Minibinder design review: a DUF2524 family protein

This site on a DUF2524 family protein from Bacillaceae poses a problem of mixed chemistry. Its largely helical surface sets leucine, isoleucine and tyrosine among acidic and neutral polar side chains, so a binder has to cover the hydrophobic patches while accommodating neighbours that are costly to strip of water.

Target sequence: MTEHQSLRTFLDRAEQVIAYAKEQNDLYNRQEPQIDDVTYSTAQQQLEEAYIDLQKVSQSSNAQQREEIQRVVSQILDLQNDMIIDE

Starting minibinder, 73 residues: PLTRRQERELRRLKRRVKRILRKYRGDPDGEEVQFRAYLLYRRLDAAEAAGPVGADEAFDEVERAIDEIVAAQ

Modelled complex:
Amino acid sequence: MTEHQSLRTFLDRAEQVIAYAKEQNDLYNRQEPQIDDVTYSTAQQQLEEAYIDLQKVSQSSNAQQREEIQRVVSQILDLQNDMIIDE
Amino acid sequence: PLTRRQERELRRLKRRVKRILRKYRGDPDGEEVQFRAYLLYRRLDAAEAAGPVGADEAFDEVERAIDEIVAAQ
């Protein structure tokens, strides 16, 4: 497995988690009484795992790869903050 | 369920964590602190879900971590 293929795998997973968590946060912010607390908590856990995985990959990445990782990490952090602060 | 005292402490600690998150939101130099604060909030949610036994120890742990973050500012 090449280093590029491994990085793309982590970035693709992180992007999927971000999209899923954005959807769950939108449902939560509408204060719908039937929102599934387990599903919402699972989205938060997946964001945490994506952040950790990207930070690990960043340690062995070149400058261009780190810049790409950082853009996705910033999206994760922004979403994590929105899920807590914009309650 | 948590006791009334524990619920008040939980709300107080959550407010302190949210203050940290707001301070560093969008700050590229504060990303490590933002993630640490996020994890503390998740720790508080987990303590609430686990119930009153052990909650005070979790709250103490979170408060010490918050104090360390504030002291480094």

All structures and effects on binding here are computed rather than measured, reflecting how a structure prediction model judges the interface.

In the starting design, binder helix 1 lies against target N81, I84 and I85, and the following loop reaches target D82. Binder helix 2 runs from target Q70 and S74 to S41 and Q44, with its F35 resting among target E48, Y51, I52, L77 and Q80. Each mutant adds one binder substitution to the working design, meaning the best design so far.

1. Q34T shortens a helix 2 glutamine that hydrogen bonds to target N81. Predicted binding is weaker, and the model cannot place the mutant reliably. Threonine probably lacks the reach to keep that bond.

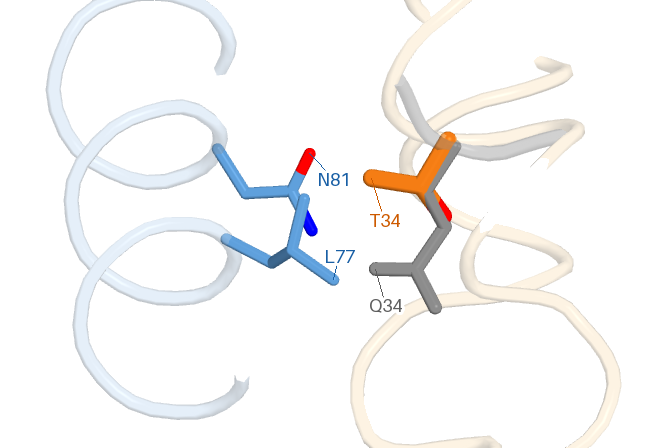
Q34T is shown with the old side chain in gray, the new one in orange, and target L77 and N81 in blue. Only one of the repeated predictions is pictured each time, with dashes for its possible hydrogen bonds; the discussion ignores those that don't recur across predictions.

2. L21V trims a helix 1 leucine that rests against target N81, I84 and I85. The substitution is predicted to be tolerated, but brings no gain and is not kept. Valine retains N81 and I85 while losing I84, and binder Y38 loses its hydrogen bond to target E48. A smaller aliphatic group apparently covers enough of the patch.

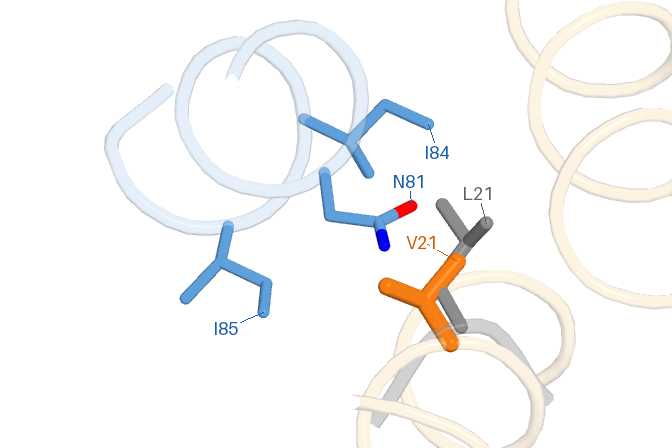
L21V is shown beside target N81, I84 and I85.

3. L21F puts an aromatic ring where the same leucine meets target N81, I84 and I85. This is predicted to be damaging. No dependable binding arrangement emerges, perhaps because the ring fits poorly in a space suited to leucine.

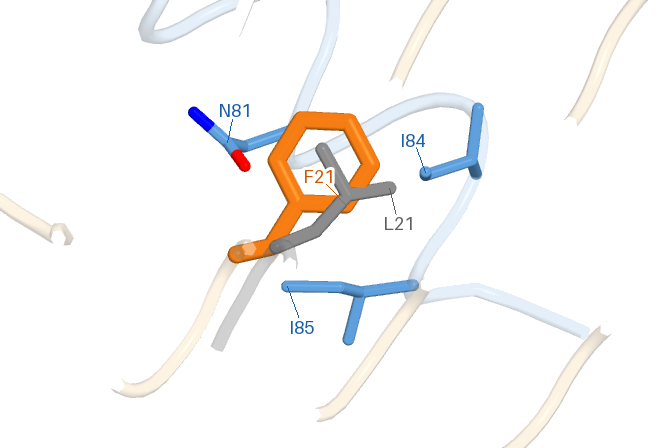
L21F appears with target N81, I84 and I85.

4. R25K exchanges the loop arginine that forms a salt bridge with target D82. Predicted binding is essentially unchanged, and arginine stays. Lysine keeps the bridge, while binder K18 gains a hydrogen bond to the backbone of target E87. The positive charge seems to matter more than the group carrying it.

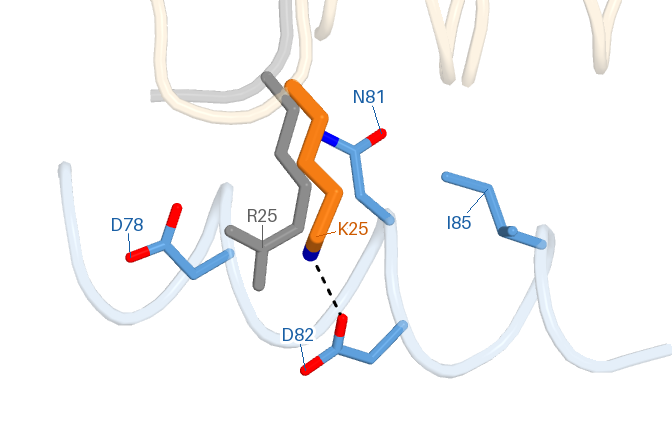
R25K is drawn with target D78, N81, D82 and I85.

5. R42M replaces a helix 2 arginine that hydrogen bonds to target S41 and Q44, lies against Q44 and E48, and forms a salt bridge with E48. The mutant has weaker predicted binding, and its placement is uncertain. Methionine offers length without charge or hydrogen bond donors, which likely leaves this polar patch poorly matched.

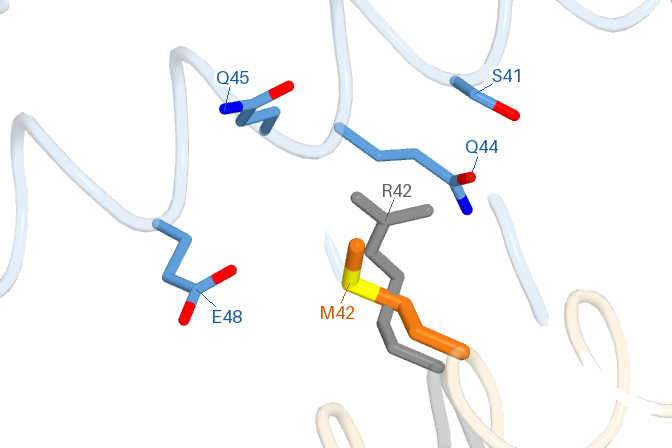
R42M is shown near target S41, Q44, Q45 and E48.

6. E31Q neutralizes a helix 2 glutamate that hydrogen bonds to target Q70 and S74 and touches L77. The substitution is predicted to be advantageous and enters the working design. Glutamine keeps all three partners. Elsewhere, binder Q34 gains contact with target L77, binder L21 loses target I85, and binder Y38 loses its bond to the backbone of target Q44. An amide may supply the same hydrogen bonds at a lower desolvation cost, with less repulsion from an acidic surface.

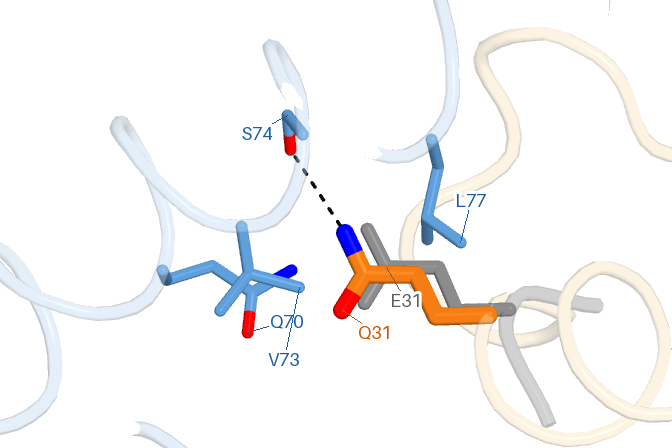
E31Q appears with target Q70, V73, S74 and L77.

7. R25W replaces the loop arginine, which now touches target D78 as well as pairing with D82. Predicted binding is weaker than for the working design. Tryptophan lies against target N81 and I85 instead, and this packing apparently does not repay the lost salt bridge.

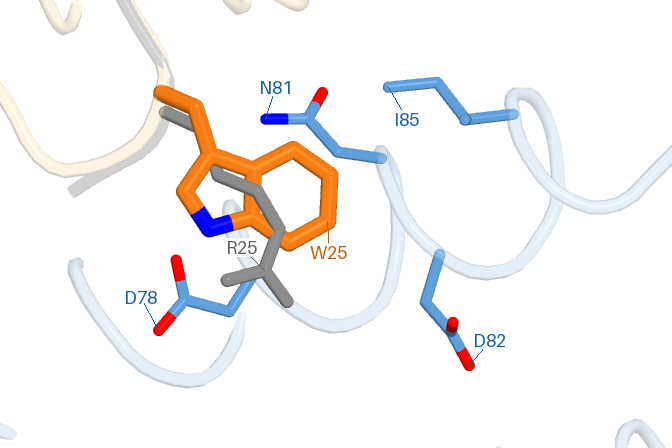
R25W is shown beside target D78, N81, D82 and I85.

8. Y38S removes a helix 2 tyrosine that hydrogen bonds to target E48 and presses against E48, Q80 and I84. Predicted binding is stronger, so the working design becomes E31Q+Y38S. Serine only grazes Q80 and I84, but binder L21 regains target I85, and binder R42 settles against target Q45 and E48. In exchange, binder R25 and Q34 lose contact with target D78 and L77, respectively, and R42 loses its hydrogen bond to target Q44. Removing the ring may let the helices seat more comfortably.

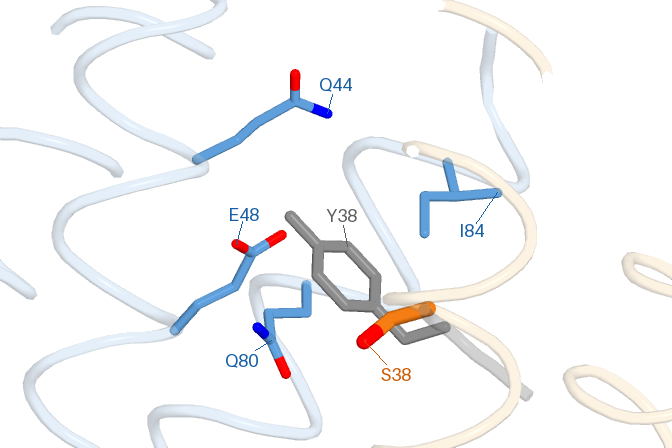
Y38S is drawn with target Q44, E48, Q80 and I84.

9. L39I moves the branch point of a helix 2 leucine that touches target E48. The change is predicted to be tolerated, with no advantage, and leucine remains. Isoleucine makes the same contact, suggesting some freedom in aliphatic shape.

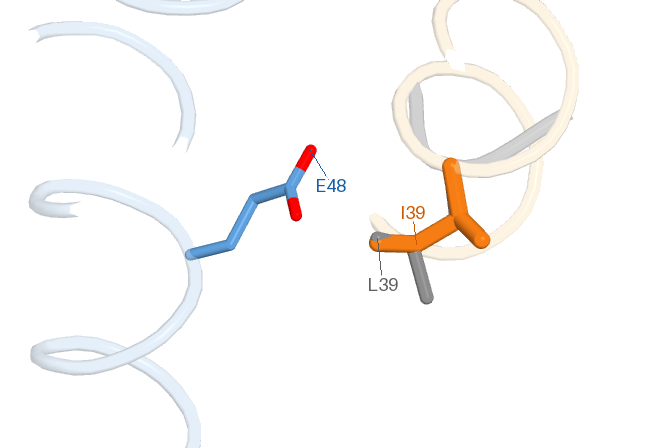
L39I appears next to target E48.

10. K18L replaces a helix 1 lysine that lies along target I84 and hydrogen bonds to the backbone of E87. Predicted binding is much weaker, and the model finds no trustworthy placement. Leucine is shorter and has no amine, so it probably forfeits both that bond and an attraction to the target's acidic C-terminal end.

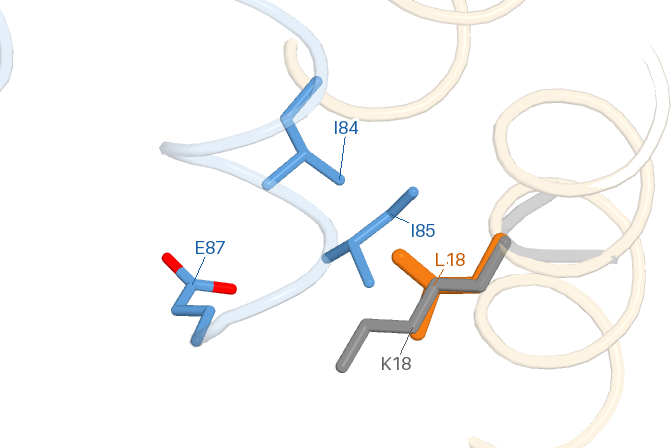
K18L is laid onto the earlier design's pose, with target I84, I85 and E87.

11. L21T introduces a small polar side chain where leucine contacts target N81, I84 and I85. It is predicted to be severely damaging, leaving the bound arrangement unresolved. Since similarly shaped valine is tolerated in the starting design, the likely problem is burying a hydroxyl against the target isoleucines.

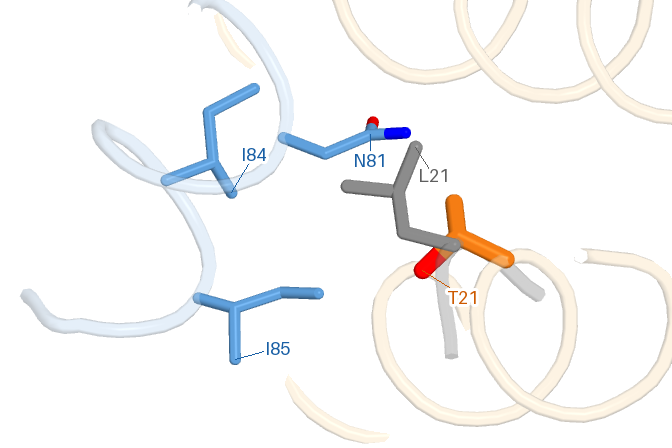
L21T is overlaid on the earlier design's pose beside target N81, I84 and I85.

12. L39P places proline within helix 2, at the leucine touching target E48. The mutant has far weaker predicted binding and cannot be positioned with confidence. Proline lacks a backbone amide hydrogen and probably distorts the helix that carries much of the interface.

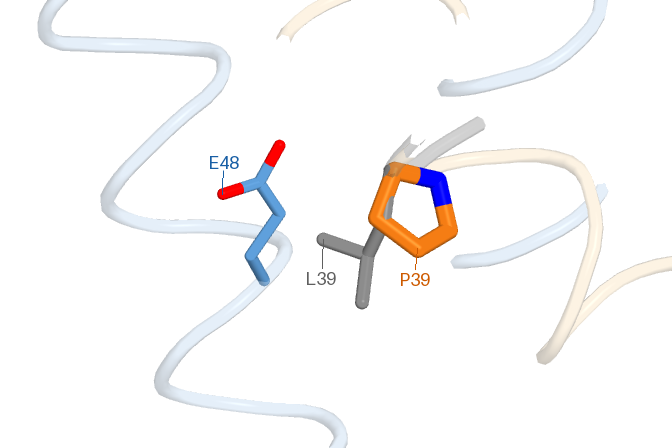
L39P is laid onto the earlier design's pose near target E48.

13. R64A truncates a helix 3 arginine that has no consistent contact with the target. Predicted binding stays about level, and the substitution is not carried forward. Alanine also makes no regular contact, as expected for a position away from the interface.

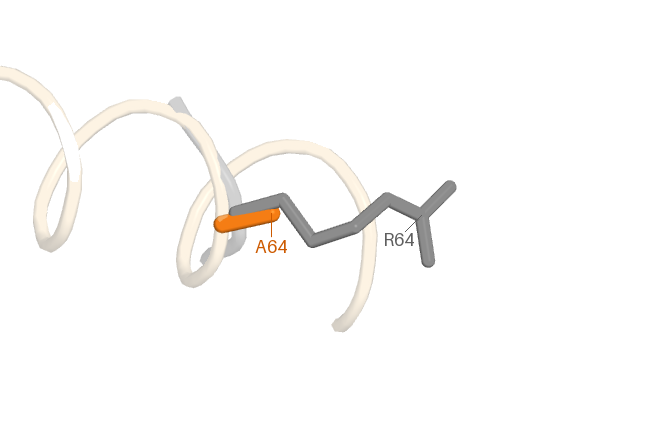
R64A is shown with no target residue close enough to draw.

14. S38T adds a methyl group to the helix 2 serine that brushes target Q80 and I84. It is predicted to be tolerated without improving on serine, which stays. Threonine packs more fully against both residues, suggesting room for a little more bulk but no clear reward for it.

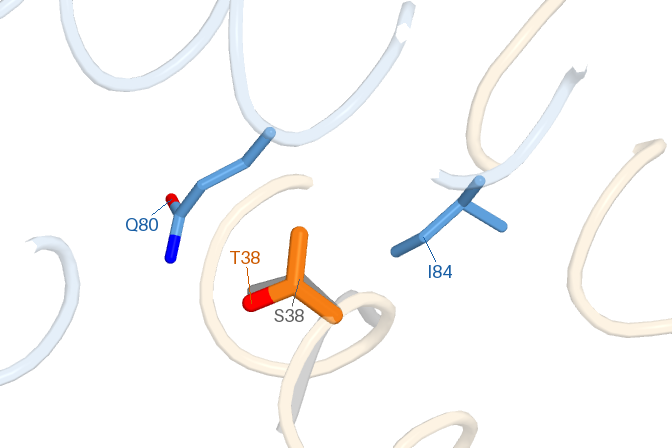
S38T appears with target Q80 and I84.

15. Y41K replaces a helix 2 tyrosine that covers target I84 and E87 and hydrogen bonds to E87. The substitution is predicted to be highly damaging, and no reliable complex results. Although lysine could in principle pair with glutamate, it probably cannot replace the ring's broad contact with I84.

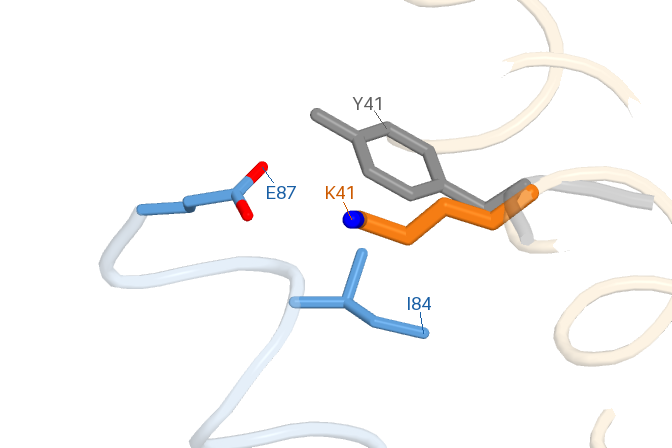
Y41K is overlaid on the earlier design's pose, with target I84 and E87.

16. G30K adds a charged side chain at the loop glycine just before helix 2, which has no persistent target contact. This is predicted to be advantageous, making the working design G30K+E31Q+Y38S. Lysine has no steady partner either, so the contacts do not explain the gain. Longer-range attraction to the acidic target or a less flexible loop could contribute.

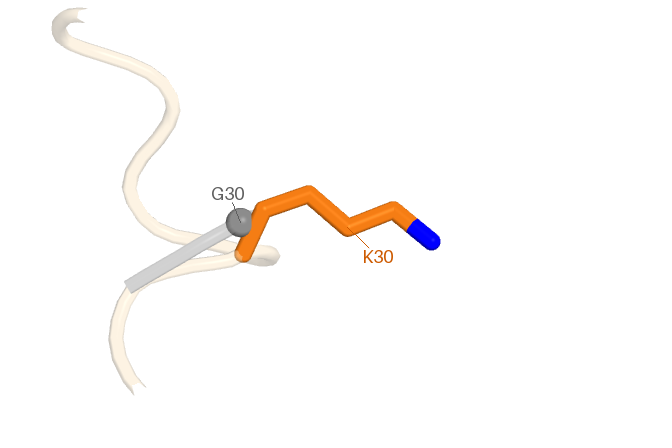
G30K is shown with no target residue near enough to include.

17. L21F is now made in this working design, where leucine still meets target N81, I84 and I85. Predicted binding is much weaker. Phenylalanine touches the same three residues, but binder F35 loses contact with target L77. The extra bulk may shift the binder enough to loosen packing elsewhere.

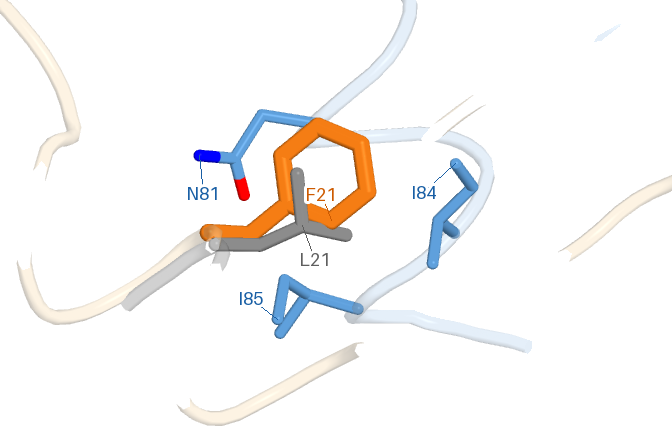
L21F is drawn against target N81, I84 and I85.

18. R42Y replaces the helix 2 arginine that hydrogen bonds to target S41, rests on Q44 and E48, and pairs with the charge of E48. The change is predicted to be damaging. Tyrosine contacts target Q44 and I84 but makes neither the hydrogen bond nor the salt bridge. As with methionine, a neutral side chain seems a poor substitute here.

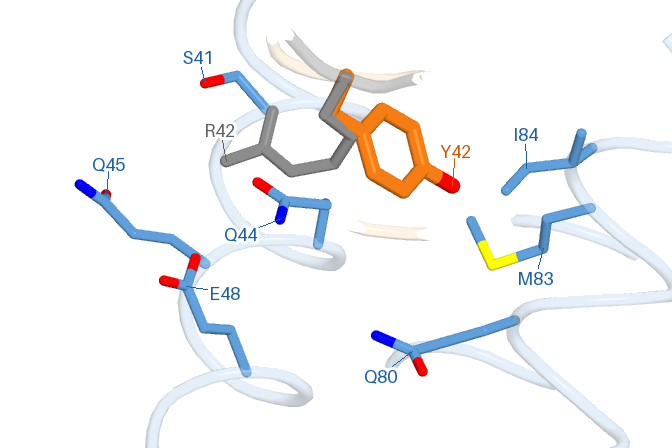
R42Y appears with target residues including S41, Q44, E48 and I84.

The best design overall is G30K+E31Q+Y38S, with a confidently modelled interface and much stronger predicted binding than the starting design.

Final sequence: PLTRRQERELRRLKRRVKRILRKYRGDPDKQEVQFRASLLYRRLDAAEAAGPVGADEAFDEVERAIDEIVAAQ

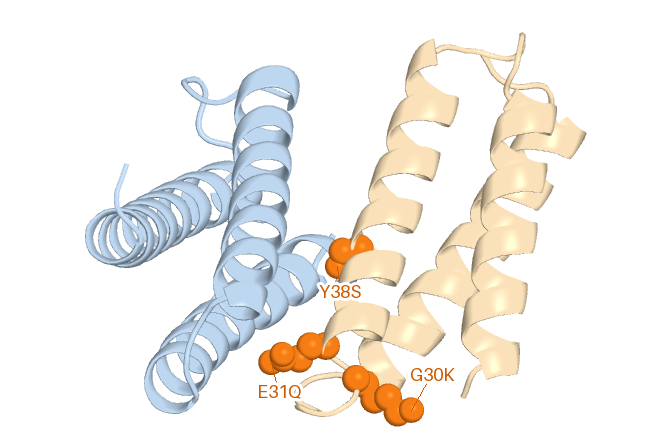
The final complex shows the target in pale blue and the binder in pale orange, with side chains that differ from the start as orange spheres.

The predictions favor a binder that covers the target's I84 and I85 patch and meets its acidic residues with positive charge. At that patch, they favor aliphatic leucine or valine at binder position 21, supported by lysine at 18 and tyrosine at 41. Target D82 is best met by arginine or lysine at binder position 25, and target E48 and S41 by arginine at 42. Glutamines at binder positions 31 and 34 provide neutral hydrogen bonds to target Q70, S74 and N81.

Elsewhere on the binder, the predictions favor a small serine or threonine at 38, leucine or isoleucine at 39, and lysine over glycine at 30. Binder F35 and R22 also sit in the modelled interface, though their preferences are untested. The predictions argue against aromatic bulk at 21 or 38, a hydroxyl at 21, loss of positive charge at 18, 25 or 42, an acid at 31, a shortened side chain at 34, proline at 39, and lysine in place of the ring at 41.